Biochemist: The target is a general stress protein from Bacillales.

Target sequence: MNGEEYQKTRETLKNIVESADTAMLVTTTLDGHIVSRPMQLQKVEFNGDLWFLTLKDTEKYYEIKHNDVVNVVIAEKSYASITGHAEIVDDLELKKKFWNKAYEDMFNMDYTDPRVTLIKIHAESAEYWDTGSTVKSAFNFVRKVVGNEEPGKPSNSTNQTLEL

Starting minibinder: MTKAERKAAMKEVMRLSAAEVRRIVEEDPERYPDTPEGRKAQAARAGEVFAKYAPRVPEDVQGALFTVLLYVLGLVDL

Here is the predicted structure of the unmutated complex.
Amino acid sequence: MNGEEYQKTRETLKNIVESADTAMLVTTTLDGHIVSRPMQLQKVEFNGDLWFLTLKDTEKYYEIKHNDVVNVVIAEKSYASITGHAEIVDDLELKKKFWNKAYEDMFNMDYTDPRVTLIKIHAESAEYWDTGSTVKSAFNFVRKVVGNEEPGKPSNSTNQTLEL
Amino acid sequence: MTKAERKAAMKEVMRLSAAEVRRIVEEDPERYPDTPEGRKAQAARAGEVFAKYAPRVPEDVQGALFTVLLYVLGLVDL
Repeated sequence: MNGEEYQKTRETLKNIVESADTAMLVTTTLDGHIVSRPMQLQKVEFNGDLWFLTLKDTEKYYEIKHNDVVNVVIAEKSYASITGHAEIVDDLELKKKFWNKAYEDMFNMDYTDPRVTLIKIHAESAEYWDTGSTVKSAFNFVRKVVGNEEPGKPSNSTNQTLEL
Repeated sequence: MTKAERKAAMKEVMRLSAAEVRRIVEEDPERYPDTPEGRKAQAARAGEVFAKYAPRVPEDVQGALFTVLLYVLGLVDL
């Protein structure tokens, strides 16, 4: 992929992420099962990081602390599968940035509540399906297929794999 | 709008929205099964219902209040 194709692909992924409201956060349980749940993606500029607001007394919080390898699935108009590593972030200024007064009124707590925390996902690779675009190539980051196109890919695929 | 009035309006919008979405789902369980596809359909319907009541609260709380609605309906996690 040349630099212009890489930049265009990155911009497409950015648009998919920034347009999404809900994403599935995929984690591994302590006993090794893959589970997921829908969560609200924080609306910030996508620079390779994804953000969720969450609580420390939840199953997903402990799952991430035990195994920080995660996947994020977006399935709205377009689709994305984003793999990376999760980090728990307790920075008060970031929590204040993502907190809304409606949460305070409806949940009777504010961003300073010690249970409030953030999940930062360091995106490492992504595969997307943009329903309005043709995707010419894709390969799975996990497989580390470099510089090869997969034989037999559908010619009409809008799928794209991006190393981040 | 005073702080007390905003809080009361948010609670009323939540009550009306949640009640209406639950009624719609109860009346058409084949359209809203307890599956990922059915929950996605319920979330979309919740958006339509919420849009009717959302003008009763300030715009700067509407997005977060909708998130609370989805959470109360069991459609998103926090």

Structural biologist: All structures and binding outcomes here are predicted, not measured.

Biochemist: What happens with phenylalanine in place of the binder's Arg6 and lysine in place of Leu75?

Structural biologist: Arg6, in helix 1, forms a salt bridge with target Asp105, while Leu75 grazes target Pro38. Predicted binding is weaker than for the starting design, our baseline. The variant cannot be placed reliably; losing the charge pair may contribute.

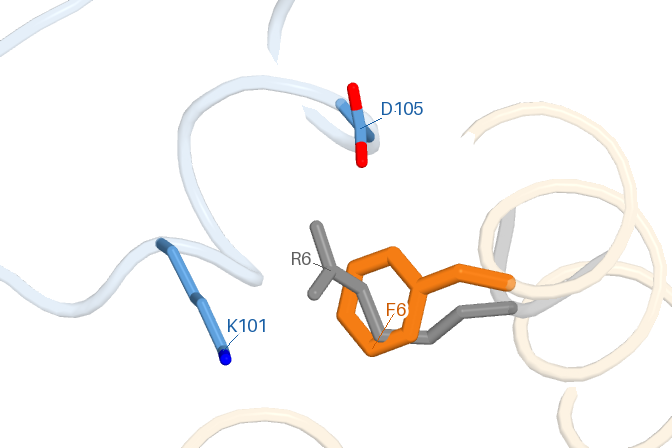
Phenylalanine (orange) in place of binder Arg6 (gray), with target Lys101 and Asp105 (blue). The close-ups each come from a single predicted structure, whose polar contacts are dashed; some don't hold up in repeat predictions, and the text doesn't count them.

Biochemist: And methionine in place of Val68, in binder helix 3?

Structural biologist: The valine rests against target Tyr103, Met106 and Phe107. The replacement is predicted to destabilize the complex. Its position is uncertain, but this hydrophobic patch may prefer a compact side chain.

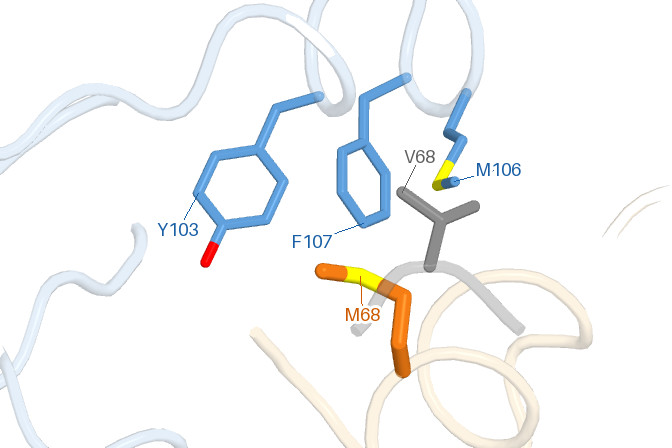
Methionine in place of binder Val68, with target Tyr103, Met106 and Phe107.

Biochemist: How about proline in place of binder Met14, with tryptophan in place of Leu78?

Structural biologist: Met14 touches target Met106. Leu78, the terminal residue, contacts target Leu55 and Phe107, and its backbone hydrogen-bonds to Thr54 and Lys60. Predicted binding is much weaker, with no dependable arrangement. Proline could disrupt helix 1, or tryptophan could be too bulky.

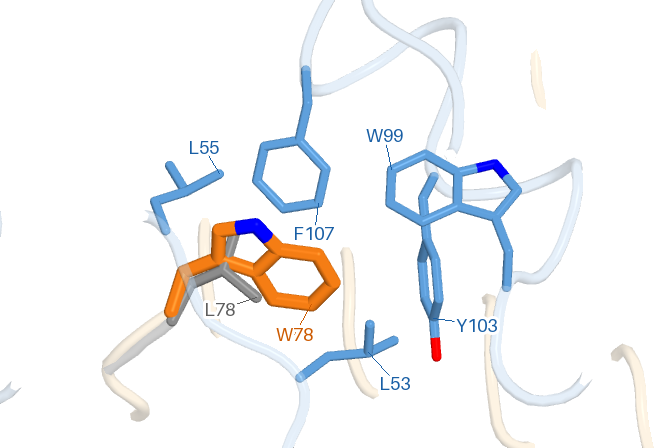
Tryptophan in place of binder Leu78, with target Leu55, Trp99 and Phe107.

Biochemist: What about glutamate in place of binder Asp77 and alanine in place of Leu78?

Structural biologist: Beside Leu78's hydrophobic contacts, Asp77 touches target Arg37, pairs backbones with Pro38 and forms a salt bridge with Lys60. This variant is computed to be highly unfavorable, and its docking is unresolved. Alanine removes nonpolar surface, while glutamate's extra length might misplace the charge.

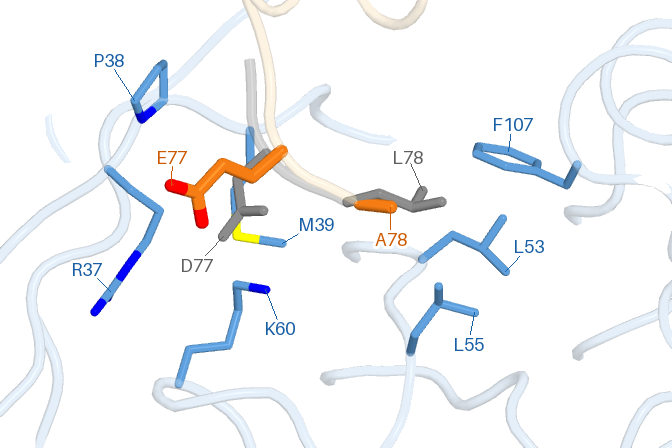
Glutamate and alanine in place of binder Asp77 and Leu78, with target Arg37, Leu55, Lys60 and Phe107.

Biochemist: Take glutamine in place of binder Lys40 and phenylalanine in place of Leu65.

Structural biologist: Lys40, in helix 2, only brushes target Ala75 and Glu76; Leu65, in helix 3, leans on target Met106. The pair is predicted to destabilize the complex greatly. No trustworthy geometry emerges, so crowding by the ring is only a guess.

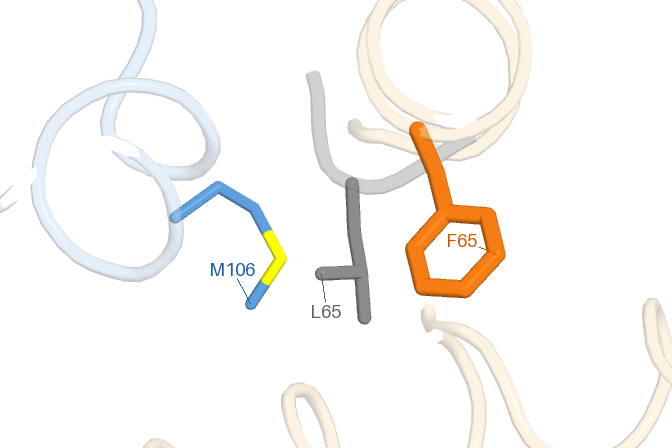
Phenylalanine in place of binder Leu65, with target Met106.

Biochemist: And serine in place of binder Val61, with tyrosine in place of Val68?

Structural biologist: Val61 skims target Asn100 and Ala102, and Val68 meets the hydrophobic patch. Predicted binding is far weaker, with unclear placement. Like methionine, tyrosine may overfill position 68, although the serine could also matter.

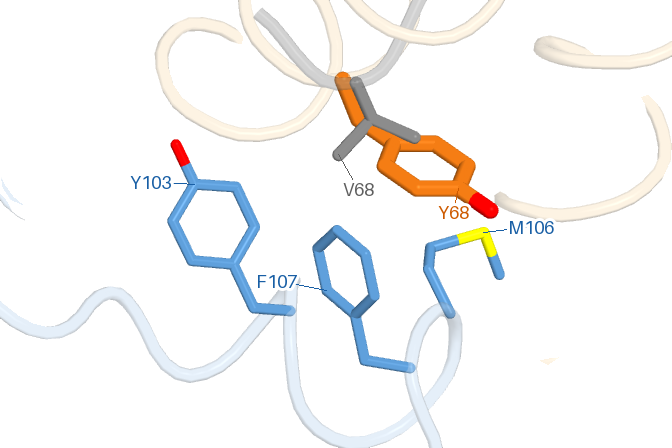
Tyrosine in place of binder Val68, with target Tyr103, Met106 and Phe107.

Biochemist: What comes of asparagine in place of binder Asp60 and threonine in place of Val76?

Structural biologist: Asp60 makes a backbone-mediated hydrogen bond with target Asn100; Val76 lightly touches target Thr22, Pro38 and Gln40. Together the replacements are computed to be very unfavorable. No credible complex results, and the old contacts don't explain why.

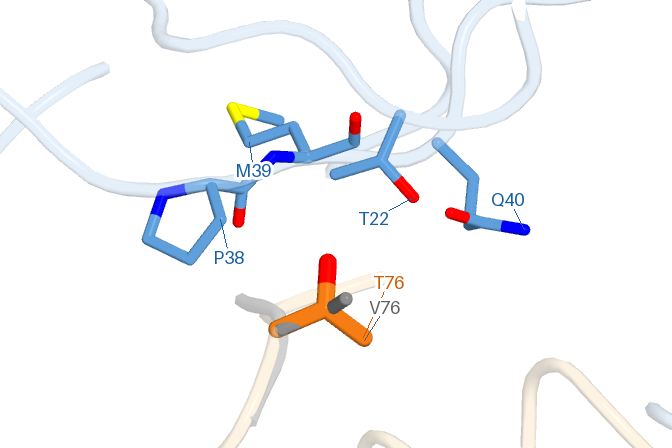
Threonine in place of binder Val76, laid onto the earlier design's pose, with target Thr22, Pro38 and Gln40.

Biochemist: How does histidine in place of binder Lys7 fare?

Structural biologist: The lysine lies against target Asp105. With histidine, predicted binding is weaker and the orientation uncertain. A shorter, mostly neutral side chain probably complements that acidic spot less well.

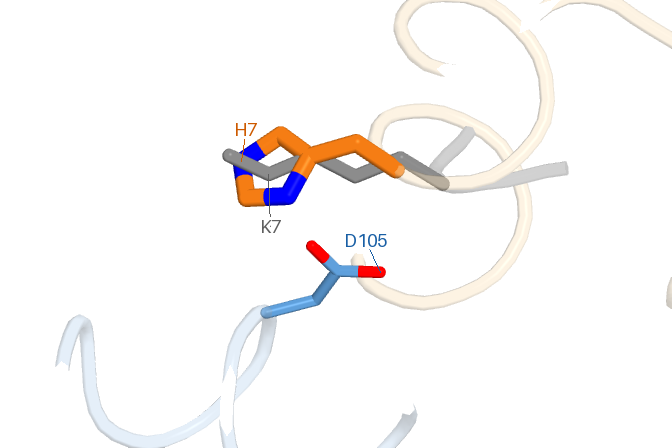
Histidine in place of binder Lys7, with target Asp105.

Biochemist: And arginine in place of Tyr71, in binder helix 3?

Structural biologist: The tyrosine sits against target Phe107. Arginine is predicted to destabilize the complex severely. There is no reliable model, but a charge plausibly suits this nonpolar surface poorly.

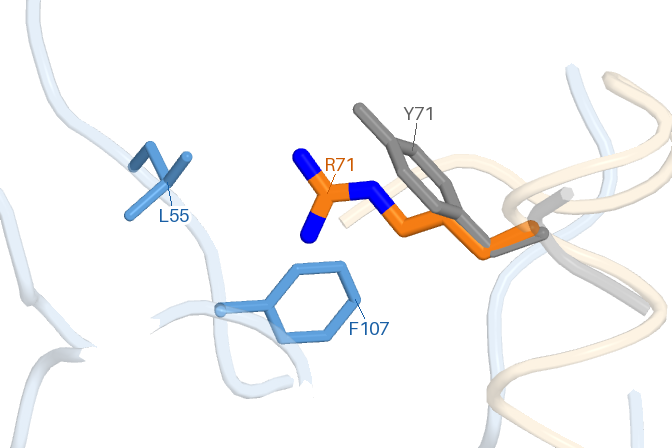
Arginine in place of binder Tyr71, with target Leu55 and Phe107.

Biochemist: What about phenylalanine in place of binder Leu78?

Structural biologist: The leucine's side chain reaches target Leu55 and Phe107. Predicted binding is much stronger, and this variant becomes the baseline. Phenylalanine keeps those contacts and both backbone hydrogen bonds, while also packing against target Leu53, Thr54, Trp99 and Tyr103. It seems to fill a hydrophobic pocket more completely, outweighing the loss of binder Met14's contact and Thr67's hydrogen bond to target Gln40.

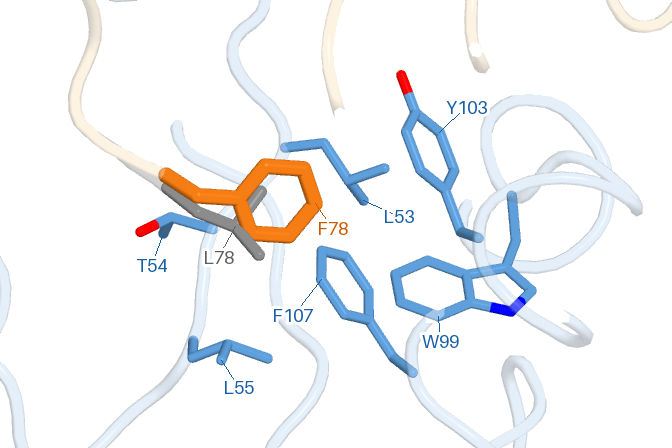
Phenylalanine in place of binder Leu78, with target Leu53, Leu55, Trp99, Tyr103 and Phe107.

Biochemist: Now take tryptophan in place of binder Thr67 and methionine in place of Tyr71.

Structural biologist: Thr67 contacts target Gln40 and Tyr103, and Tyr71 contacts target Phe107. The combination is computed to be strongly unfavorable. Tryptophan leaves Tyr103 and meets target Asp21, Thr22 and Gln40, while methionine still touches Phe107. Binder Met14 regains its contact, but Arg6 loses its salt bridge. The bulky indole may shift the binder, or the tyrosine ring may be missed.

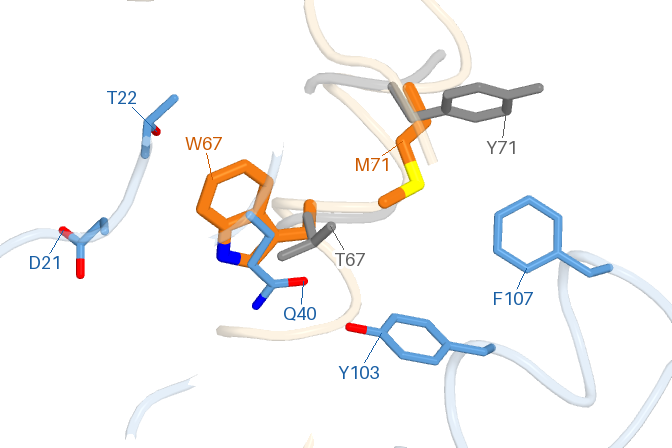
Tryptophan and methionine in place of binder Thr67 and Tyr71, with target Asp21, Thr22, Gln40 and Phe107.

Biochemist: And serine in place of binder Met10, with isoleucine in place of Val76?

Structural biologist: Met10 lies against target Ala102 and Asp105; Val76 now rests on target Pro38. These replacements are predicted to stabilize the complex, and both enter the baseline. Serine hydrogen-bonds to Asp105, and isoleucine stays on Pro38. Binder Met14's contact and Thr67's hydrogen bond return, though Thr67 leaves target Tyr103 and Phe78 leaves target Trp99. A hydroxyl may suit the carboxylate better than methionine does, but neither replacement can be credited alone.

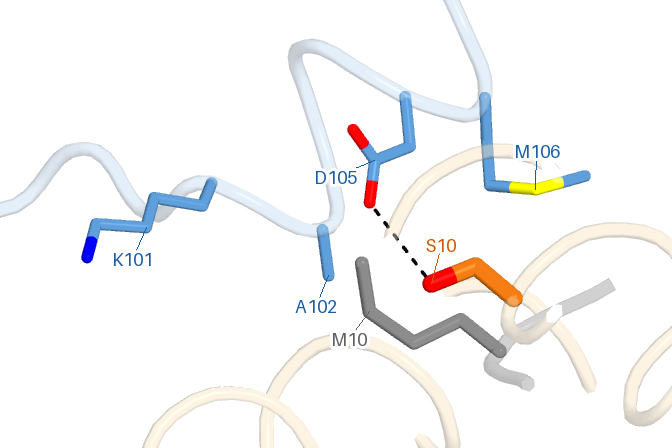
Serine in place of binder Met10, with target Ala102 and Asp105.

Biochemist: What about glycine in place of binder Leu65 and valine in place of Ile76?

Structural biologist: Leu65 covers target Ala102 and Met106, and Ile76 contacts target Pro38. Predicted binding is much weaker. Glycine hardly reaches Ala102, and valine meets target Gln40 instead of Pro38. Binder Val68 also loses target Phe107, and Asp60 loses a salt bridge with target Lys101. Glycine probably leaves a gap and loosens helix 3, though valine may share the cost.

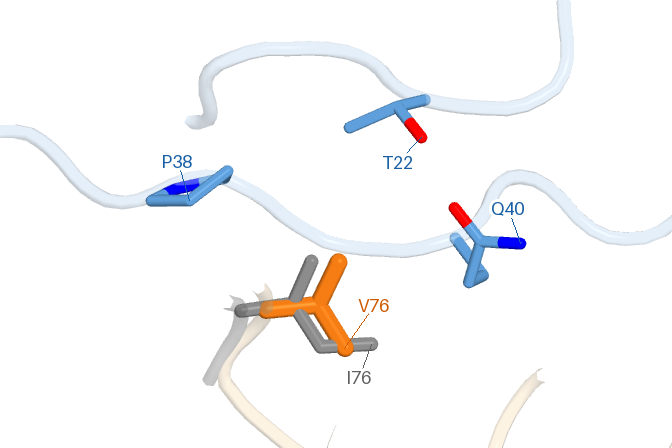
Valine in place of binder Ile76, with target Thr22, Pro38 and Gln40.

Biochemist: How does tyrosine in place of binder Phe78 do?

Structural biologist: Phe78 nestles among target Leu53, Thr54, Leu55, Tyr103 and Phe107. The added hydroxyl is computed to be very unfavorable. Tyrosine retains the backbone bonds and gains a hydrogen bond to Tyr103, but stops packing against Leu53, Thr54 and Leu55. Binder Lys3 and Lys7 also lose polar links to target Glu104 and Asn108. The pocket apparently accommodates a polar tip poorly.

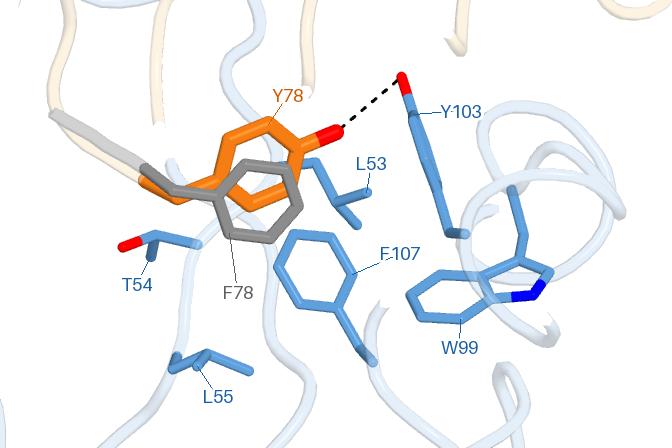
Tyrosine in place of binder Phe78, with target Leu53, Leu55, Tyr103 and Phe107.

Biochemist: And lysine in place of binder Asp77?

Structural biologist: The aspartate sits by target Arg37 and Pro38 and pairs with Lys60. Reversing its charge is predicted to destabilize the complex sharply. The binder's location becomes uncertain, but repulsion from Arg37 and Lys60 is a likely cause.

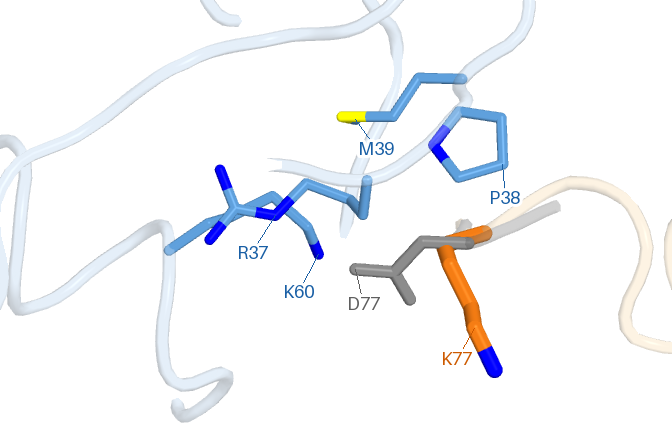
Lysine in place of binder Asp77, with target Arg37, Pro38 and Lys60.

Biochemist: What about leucine in place of binder Phe78?

Structural biologist: The ring spans the pocket from target Leu53 to Phe107. With leucine restored, predicted binding is far weaker. That residue keeps only the Phe107 contact and the backbone bond to target Lys60, again suggesting that leucine underfills the site.

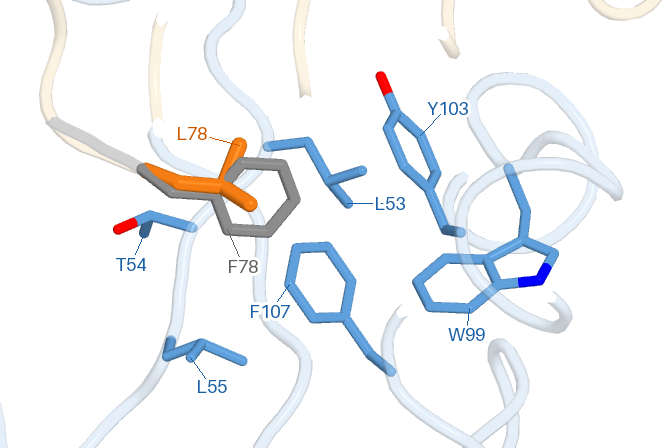
Leucine in place of binder Phe78, with target Leu53, Leu55, Tyr103 and Phe107.

Biochemist: Which design comes out best?

Structural biologist: The one with serine in place of Met10, isoleucine in place of Val76 and phenylalanine in place of Leu78. Its predicted binding is much stronger than the starting design's, and its interface is modelled with confidence.

Final sequence: MTKAERKAASKEVMRLSAAEVRRIVEEDPERYPDTPEGRKAQAARAGEVFAKYAPRVPEDVQGALFTVLLYVLGLIDF

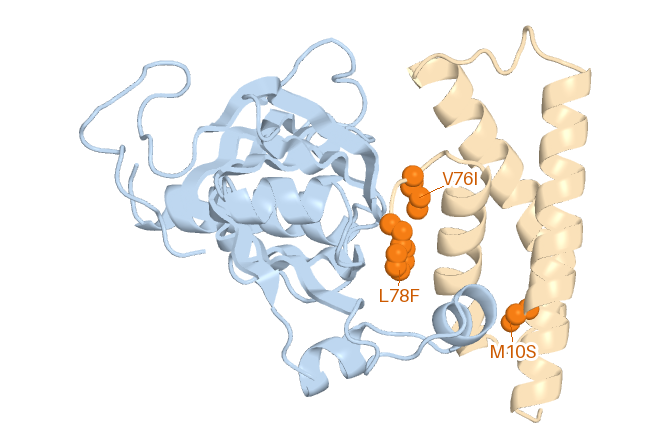
The final complex, with the target pale blue, the binder pale orange and the replaced side chains as orange spheres.

Biochemist: So what does this target want from a binder?

Structural biologist: Most clearly, the predictions favor phenylalanine at binder position 78, filling the pocket around target Leu53, Leu55, Tyr103 and Phe107, with aspartate at 77 beside target Arg37 and Lys60. On helix 3, they favor compact Val68 and aromatic Tyr71 against the target's hydrophobic patch, and probably Leu65 and a small residue at 67. On helix 1, they favor Lys7 near target Asp105, and more tentatively Arg6 and Ser10; the serine's support is shared with Ile76, which rests on target Pro38. They argue against positive charge at 71 or 77, longer side chains at 68, and tyrosine or leucine at 78.